Shaping a minibinder for a TlpA family reductase

The target is a TlpA family protein disulfide reductase from Ichthyocystis, possibly just one domain of the full protein. Its binding site spreads across helices, loops and strands. The binder has 76 residues, forming two helices and a long tail that includes a short strand.

Target sequence: MVGIDGKLATVRAEPGQVVFSNFWGTWCDSCEKEINLILGLYRDYFPLSVKFVSVAVDSIEDVVVFNKKKMITYPVYVSDISAIRFLLKYGDSSGVLPFTLVAHGRFRRAFVGELKDKAIREFIDKELCLVRKDVGL

Starting binder: QLKKHKLSPKQERVLSVYERMKKIVDKIYKNNGNMKESEAKKLLKSLLKAFQKWAKKEMKDEVNEEGEYEDDFVIQ

Co-folded model of the target and the binder:
């Protein structure tokens, strides 16, 4: 995947870090519907050390325009359709977007389709509680 | 190295549909000297959108998977 600058990018989690990764595209109507929900998650969970990774299955040009229109504040990366192999591997058996993967350590939980605000917040809260116990705070 | 788990035959067919849509659009663009690159991108996105809509209708009981993996979390 590449950043919006076209440079190759690799994203890794820090030890004990919860990572929220979301796969979408500007052409995906249900993906657009959840943008405000994700912006709210970023506002509330980025200060709690949750890492946010957004991956658009799209072109850089269309993502740059879309991000400005939607005022997206979190980091966005761009991939081609090869990203569908990643989705299929981690529990999106149909390769549909949107797809969200929440991870910490070796644990991963897939959310296929549009996120539900209460459900995703309750899950992130549980995962943050677990990783904070391991760190001793 | 990173999580190269084998896809099921169904999952390989899904991936193949995405790859074929791209190949079809690339052939149309290559063979039509009057088509702009932006028009080819729009065509591909229209096909992706239509396939996703069909796939969502055909999918039943999609399960949100979870589990432990042996490798580090990496997106690249």
């Amino acid at each position: 995947m590449v950043g919006i600058d076209g440079k190759l990018a690799t994203v890794r989690a820090e030890p004990g870090q919860v990572v929220f990764s979301n796969f979408w595209g500007t052409w995906c109507d249900s993906c657009e519907k959840e943008i405000n929900l994700i912006l709210g998650l970023y506002r509330d969970y980025f200060p709690l050390s949750v890492k946010f990774v957004s991956v658009a299955v799209d072109s850089i040009e269309d993502v740059v325009v879309f991000n400005k229109k939607k005022m997206i504040t979190y980091p966005v990366y761009v991939s081609d359709i090869s990203a569908i192999r990643f989705l299929l591997k981690y529990g999106d058996s149909s390769g549909v977007l949107p797809f969200t993967l929440v991870a910490h350590g070796r644990f991963r939980r897939a959310f296929v389709g549009e996120l539900k605000d209460k459900a995703i917040r309750e899950f992130i809260d549980k995962e943050l509680c677990l990783v904070r116990k391991d760190v001793g705070l | 190295q990173l999580k190269k788990h084998k896809l099921s035959p169904k999952q390989e067919r899904v991936l193949s549909v995405y790859e074929r849509m791209k190949k079809i659009v690339d052939k149309i663009y290559k063979n039509n000297g009057n088509m702009k690159e932006s028009e080819a991108k729009k065509l591909l996105k229209s096909l992706l959108k239509a396939f996703q809509k069909w796939a969502k209708k055909e999918m039943k009981d999609e399960v949100n998977e979870e589990g432990e993996y042996e490798d580090d979390f990496v997106i690249q």

All structures and binding effects here are computed predictions, not measurements. Each round mutates the incumbent, the best binder so far. Mutations come in pairs, so neither can claim an outcome alone.

Q: Should we expect Asn64 to Ser and Asp72 to Ala to boost binding? In the tail, Asn64 rests on target Ala110 and Phe111 and hydrogen-bonds to Val112, while Asp72's backbone bonds to target Arg108.

A: No, expect a decline. Ser64 trades those contacts for a backbone bond to target Gly91, and Ala72 only grazes Arg108. Serine may be too short to reach the old partners.

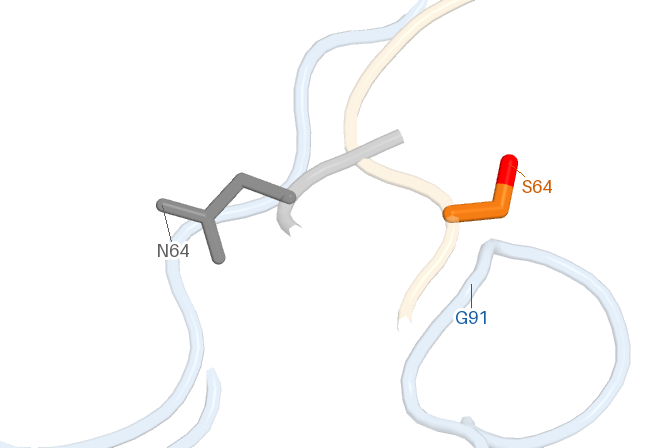
Asn64 to Ser near target Gly91, with the old side chain gray, the new one orange and target residues blue. In every panel, a dashed line is a polar contact in that particular model; only those that persist from model to model count as bonds in the text.

Q: How do Lys56 to Ile and Glu62 to Lys affect binding? Lys56, on the second helix, lies against target Val96 and hydrogen-bonds to Ser30 and Leu97. The tail's Glu62 bonds to target Ser93 and touches Val112.

A: Predicted binding is greatly reduced, with no reliable bound structure. Isoleucine's side chain cannot donate hydrogen bonds, and lysine's cannot accept them as glutamate does, so both polar attachments probably fail.

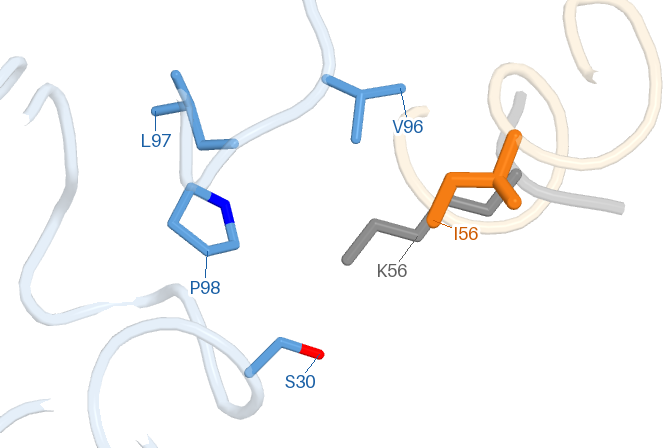
Lys56 to Ile with target Ser30, Val96, Leu97 and Pro98.

Q: Suppose we introduce Phe73 to Ile and Ile75 to Asn, near the tail's end. Phe73 sits against target Val19, Ala103 and Arg108, and Ile75 against target Met1, Phe23 and Val53. What happens?

A: Binding would probably weaken sharply, and the model cannot place the binder with confidence. This largely hydrophobic patch seems ill served by a smaller residue and a polar amide.

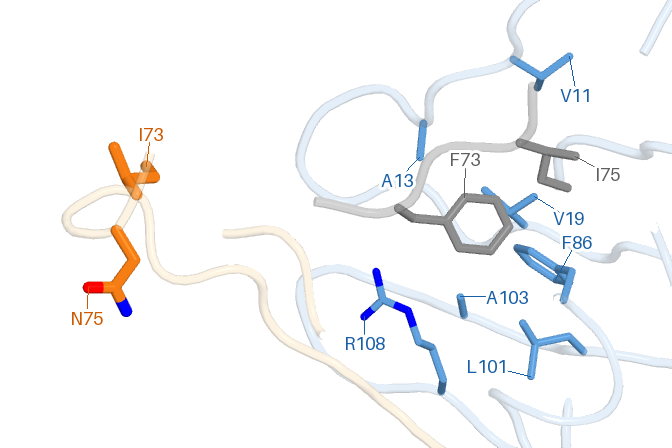
Phe73 to Ile and Ile75 to Asn with target Val11, Val19, Phe86 and Ala103.

Q: Will Leu15 to Ile and Gly67 to Ala help? Leu15, on the first helix, touches target Ile84 and Arg85. Gly67, in the strand, pairs backbones with target Arg108.

A: No, a decline is predicted. Ile15 adds target Leu88 and Ala67 keeps its pairing, but binder Asn64 and Glu65 lose their bonds to target Val112 and Ala110. Even a methyl group at 67 may disturb the tail's fit.

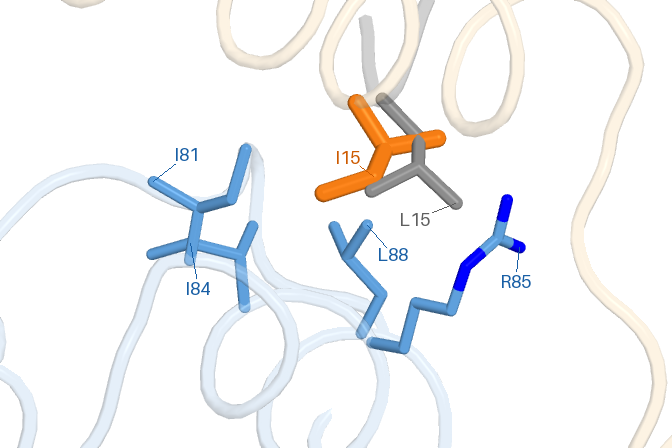
Leu15 to Ile with target Ile81, Ile84, Arg85 and Leu88.

Q: What follows from Lys45 to Arg and Glu65 to Lys? Lys45, on the second helix, lies on target Trp27 and forms salt bridges with Asp58 and Asp62. The tail's Glu65 touches target Gly91 and pairs backbones with Ala110.

A: Reduced binding is predicted. Arg45 keeps everything and adds a bond to target Thr26, while Lys65 loses Gly91. The charge reversal may be costly near target Arg108 and Arg109, though the contacts do not establish that.

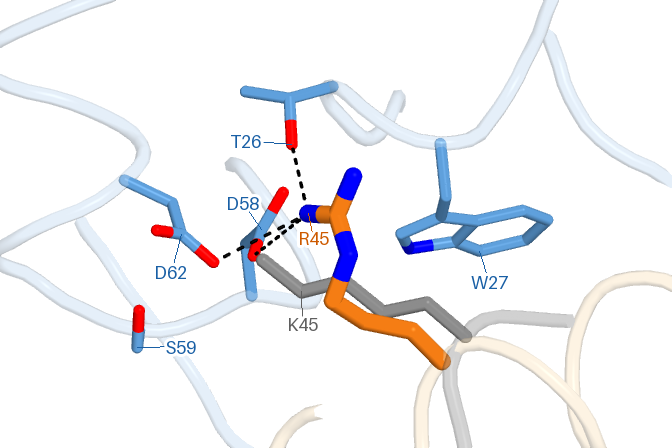
Lys45 to Arg with target Thr26, Trp27, Asp58 and Asp62.

Q: Suppose Leu7, which meets target Arg85 and Leu88 just before the first helix, becomes Phe, and Phe73, on the hydrophobic patch, becomes Gln. What then?

A: Binding would likely fall steeply, and no convincing complex emerges. Glutamine is a poor chemical match for target Val19 and Ala103, although the bulkier Phe7 could also contribute.

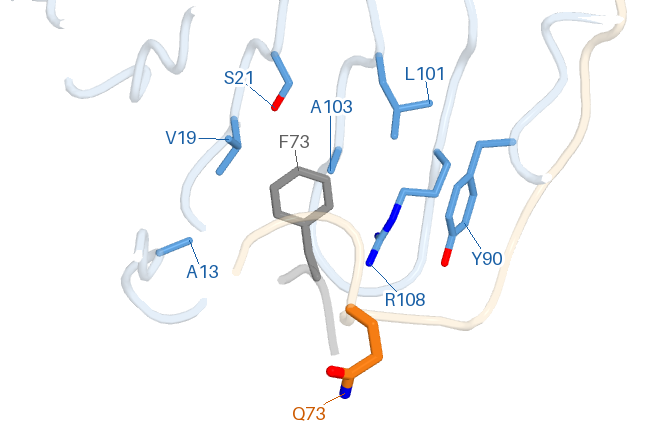
Phe73 to Gln with target Val19, Leu101, Ala103 and Arg108.

Q: Should Lys49 to Met and Glu62 to Gly boost binding? Lys49, on the second helix, forms a salt bridge with target Asp29, and Glu62 bonds to target Ser93.

A: No, expect weaker binding. Met49 settles on target Trp27, but the salt bridge is gone, and Gly62 merely brushes target Val112. The new packing apparently cannot repay the lost polar contacts.

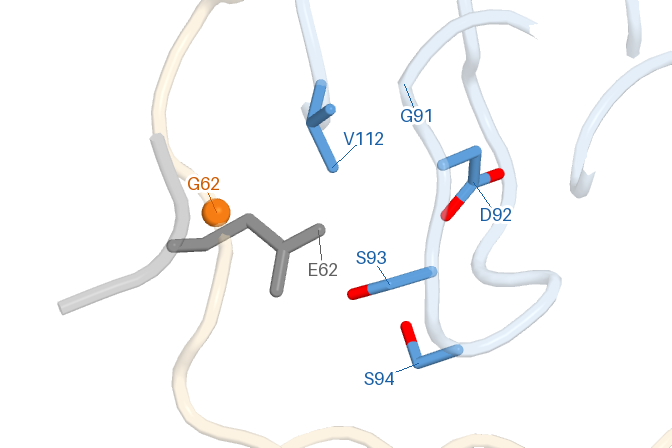
Glu62 to Gly with target Asp92, Ser93, Ser94 and Val112.

Q: What is the effect of Lys4 to Ser and Met59 to Phe? Lys4 has no lasting target contact, while Met59, on the second helix, rests on target Ser94.

A: Enhanced binding is predicted, making this the new incumbent. Ser4 stays free and Phe59 keeps Ser94, while binder Tyr18 and Gln52 gain contacts with target Gly95. The rigid ring may help seat both helices around that loop.

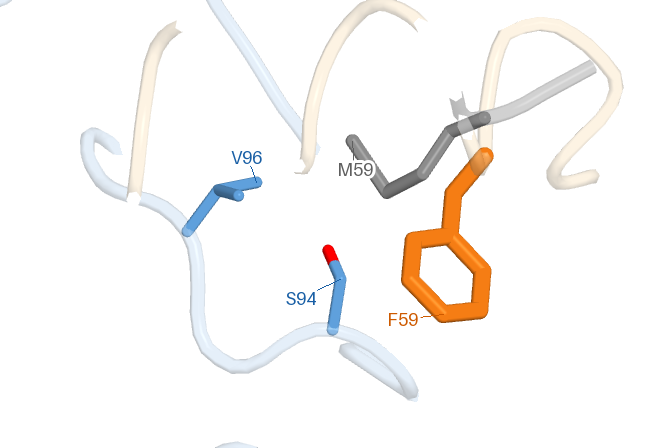
Met59 to Phe with target Ser94 and Val96.

Q: Suppose we make Glu12 to Lys and Leu48 to Phe. Glu12, on the first helix, forms a salt bridge with target Arg85, and Leu48, on the second, touches target Trp27. What happens?

A: Binding would probably weaken. Phe48 reaches target Ile81 too, but Lys12 makes no stable contact, and binder Lys56 loses its bond to target Leu97. Putting a positive charge near Arg85 is a plausible cause.

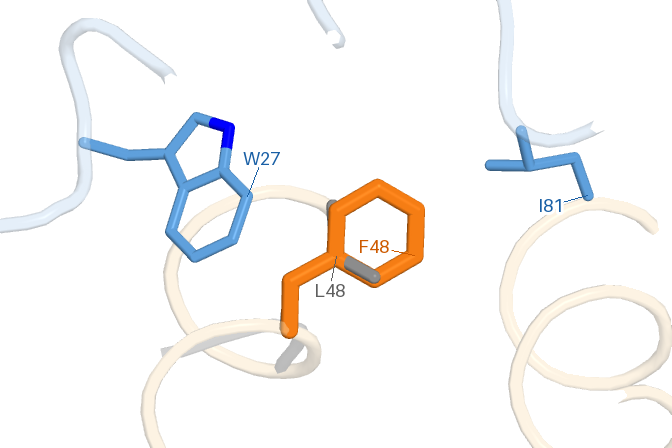
Leu48 to Phe with target Trp27 and Ile81.

Q: Will Glu19 to Asp and Glu65 to Met strengthen binding? Glu19, on the first helix, grazes target Ile81, while Glu65 meets target Gly91 and Ala110.

A: No, expect a large decline. Met65 keeps both contacts and Asp19 has none, while binder Leu15 leaves target Ile84 and Lys56 loses its bond to target Leu97. The helices may have shifted, but the contacts do not fully explain so large a drop.

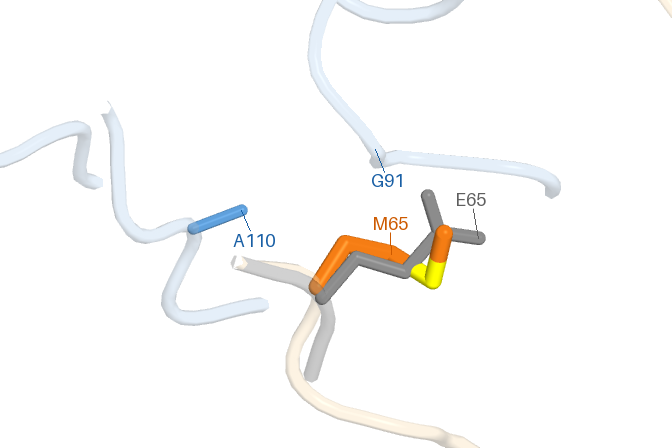
Glu65 to Met with target Gly91 and Ala110.

Q: How do Asn64 to Asp and Glu70 to Asp play out in the tail? Asn64 contacts target Ala110, Phe111 and Val112, and Glu70's backbone bonds to target Arg106.

A: Predicted binding is enhanced, and both mutations join the incumbent. Asp64 keeps all three partners, though Asp70 only brushes Arg106 and binder Asp72 loses its links to target Arg106 and Arg108. The contacts show no obvious gain, but aspartate preserves asparagine's shape while adding negative charge near target Arg109, which may help.

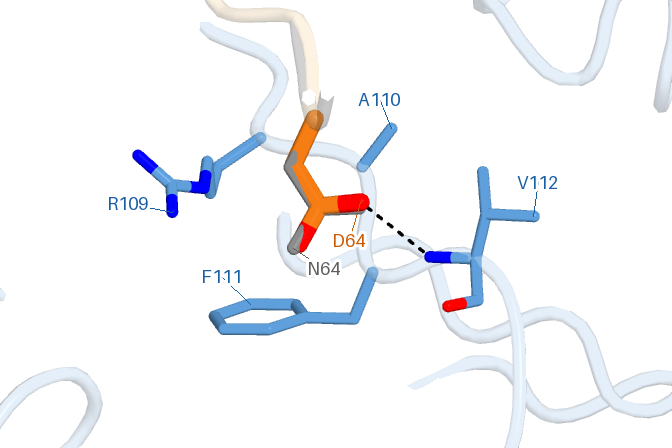
Asn64 to Asp with target Arg109, Ala110, Phe111 and Val112.

Q: Suppose Val14, on the first helix against target Leu88 and Ser94, becomes Ile, and Gly67, paired with target Arg108, becomes Arg. What then?

A: Binding would probably weaken. Both positions keep their contacts, but binder Glu65 loses its backbone bond to target Ala110, and Glu66 its salt bridge with target Arg109. As with alanine, a side chain at 67 seems to unsettle its neighbors.

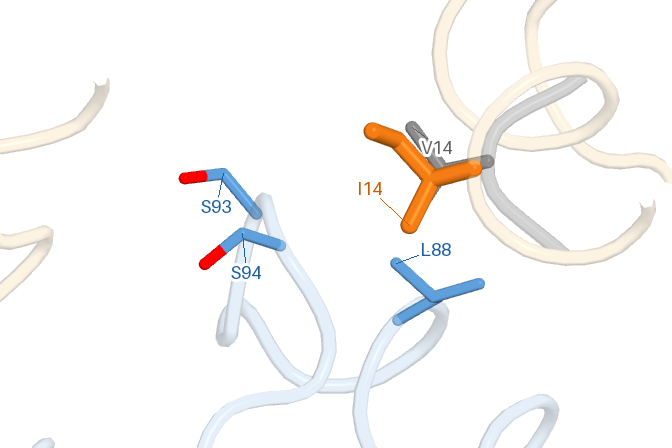
Val14 to Ile with target Leu88, Ser93 and Ser94.

Q: Should we expect a boost from Glu12 to Met and Tyr69 to Glu? Glu12 pairs with target Arg85. The tail's Tyr69 lies against target Tyr90 and Arg108 and pairs backbones with Arg106.

A: No, expect a severe decline, with no dependable binding pose. Methionine cannot form the salt bridge, and glutamate probably cannot replace the ring's broad packing surface.

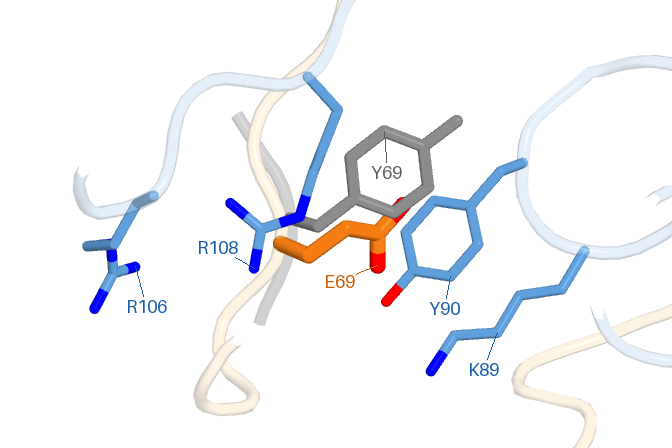
Tyr69 to Glu with target Lys89, Tyr90, Arg106 and Arg108.

Q: What results from Phe59 to Leu and Tyr69 to Asp? These remove the rings resting on target Ser94 and on target Tyr90 and Arg108, respectively.

A: Predicted binding is much reduced, and the binder's placement is again uncertain. Both acids tried at 69 accompany large losses despite the nearby arginines, suggesting that aromatic packing matters more than charge there.

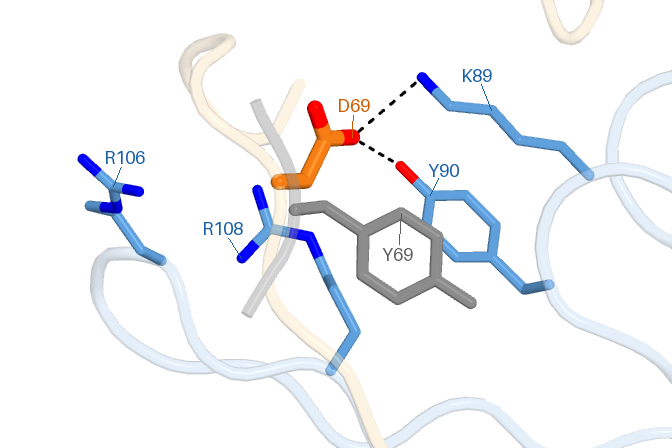
Tyr69 to Asp with target Lys89, Tyr90, Arg106 and Arg108.

Q: Suppose Val14 to Ile, beside target Leu88 and Ser94, comes with Lys41 to Gln. Lys41, on the second helix, touches target Ser59 and forms a salt bridge with Glu61. What happens?

A: Binding would likely improve, and both mutations are carried forward. Ile14 keeps its partners and Gln41 gives up the salt bridge, while binder Lys49 gains target Trp27 and Phe59 gains target Ser93. Slightly closer packing may explain it. Ile14's earlier setback now looks more likely due to Arg67.

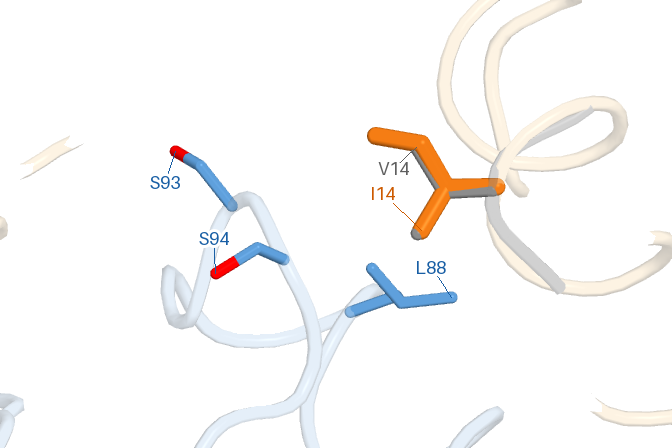
Val14 to Ile beside target Leu88, Ser93 and Ser94.

Q: Will Glu62 to Ser and Glu66 to Asp boost binding? Glu62 bonds to target Ser93. Glu66, in the strand, lies against target Phe107 and forms a salt bridge with Arg109.

A: No, expect a steep decline. Ser62 loses its hydrogen bond, and Asp66 keeps its packing but loses the salt bridge. Binder Glu12 also parts from target Arg85. Both replacements are probably too short.

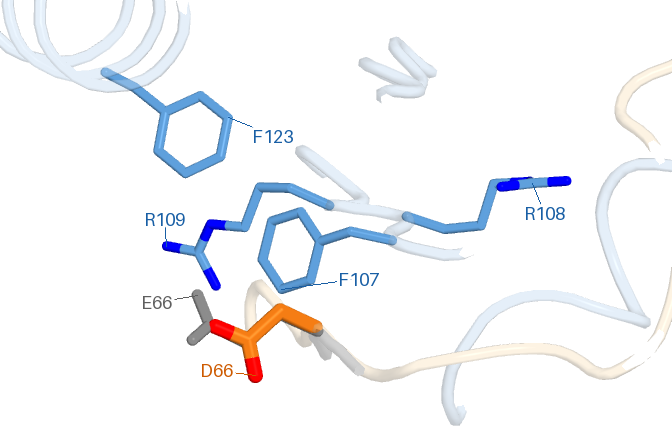
Glu66 to Asp with target Phe107, Arg108, Arg109 and Phe123.

Q: What do Lys45 to Phe and Gly67 to Trp do? Lys45 engages target Trp27, Asp58 and Asp62, and Gly67 pairs with target Arg108.

A: Reduced binding is predicted. Phe45 touches Trp27 and Asp58 but forfeits both salt bridges. Trp67 keeps its backbone bond, while binder Glu65 slips off target Gly91. Lost charge pairing and crowding in the strand could both contribute.

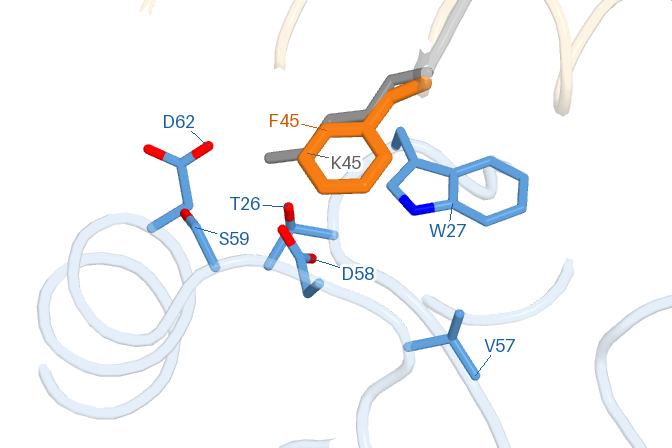
Lys45 to Phe with target Trp27, Asp58, Ser59 and Asp62.

The best design comes from round 15 and is predicted to bind far better than the start. It carries Lys4 to Ser, Val14 to Ile, Lys41 to Gln, Met59 to Phe, Asn64 to Asp and Glu70 to Asp.

Final binder: QLKSHKLSPKQERILSVYERMKKIVDKIYKNNGNMKESEAQKLLKSLLKAFQKWAKKEFKDEVDEEGEYDDDFVIQ

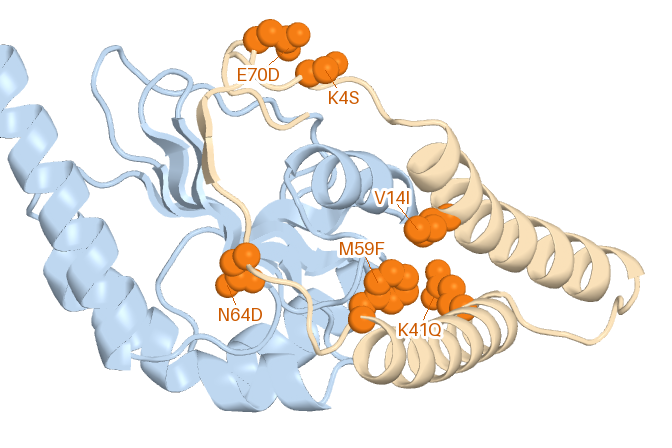
The final complex, with the target pale blue, the binder pale orange and mutated side chains as orange spheres.

What does this target want? On the binder's helices, the predictions favor aliphatic residues at 14 and 15 against target Leu88 and Ile84, and phenylalanine at 59 over target Ser93 and Ser94. They also favor keeping Glu12 opposite target Arg85, Lys45 and Lys49 beside the aspartates around target Trp27, and Lys56 bonded to target Ser30 and Leu97.

In the tail, they favor long glutamates at 62, 65 and 66, glycine at 67, and aspartate at 64, which forms a salt bridge with target Arg109 in the final model. Tyr69 against target Tyr90, and Phe73 and Ile75 on the hydrophobic patch, appear to anchor the far end. With the caveat that every mutation has a partner, the models advise against shortening or reversing the tail's acids at these contact points, adding a side chain at 67, or making those anchors smaller or more polar.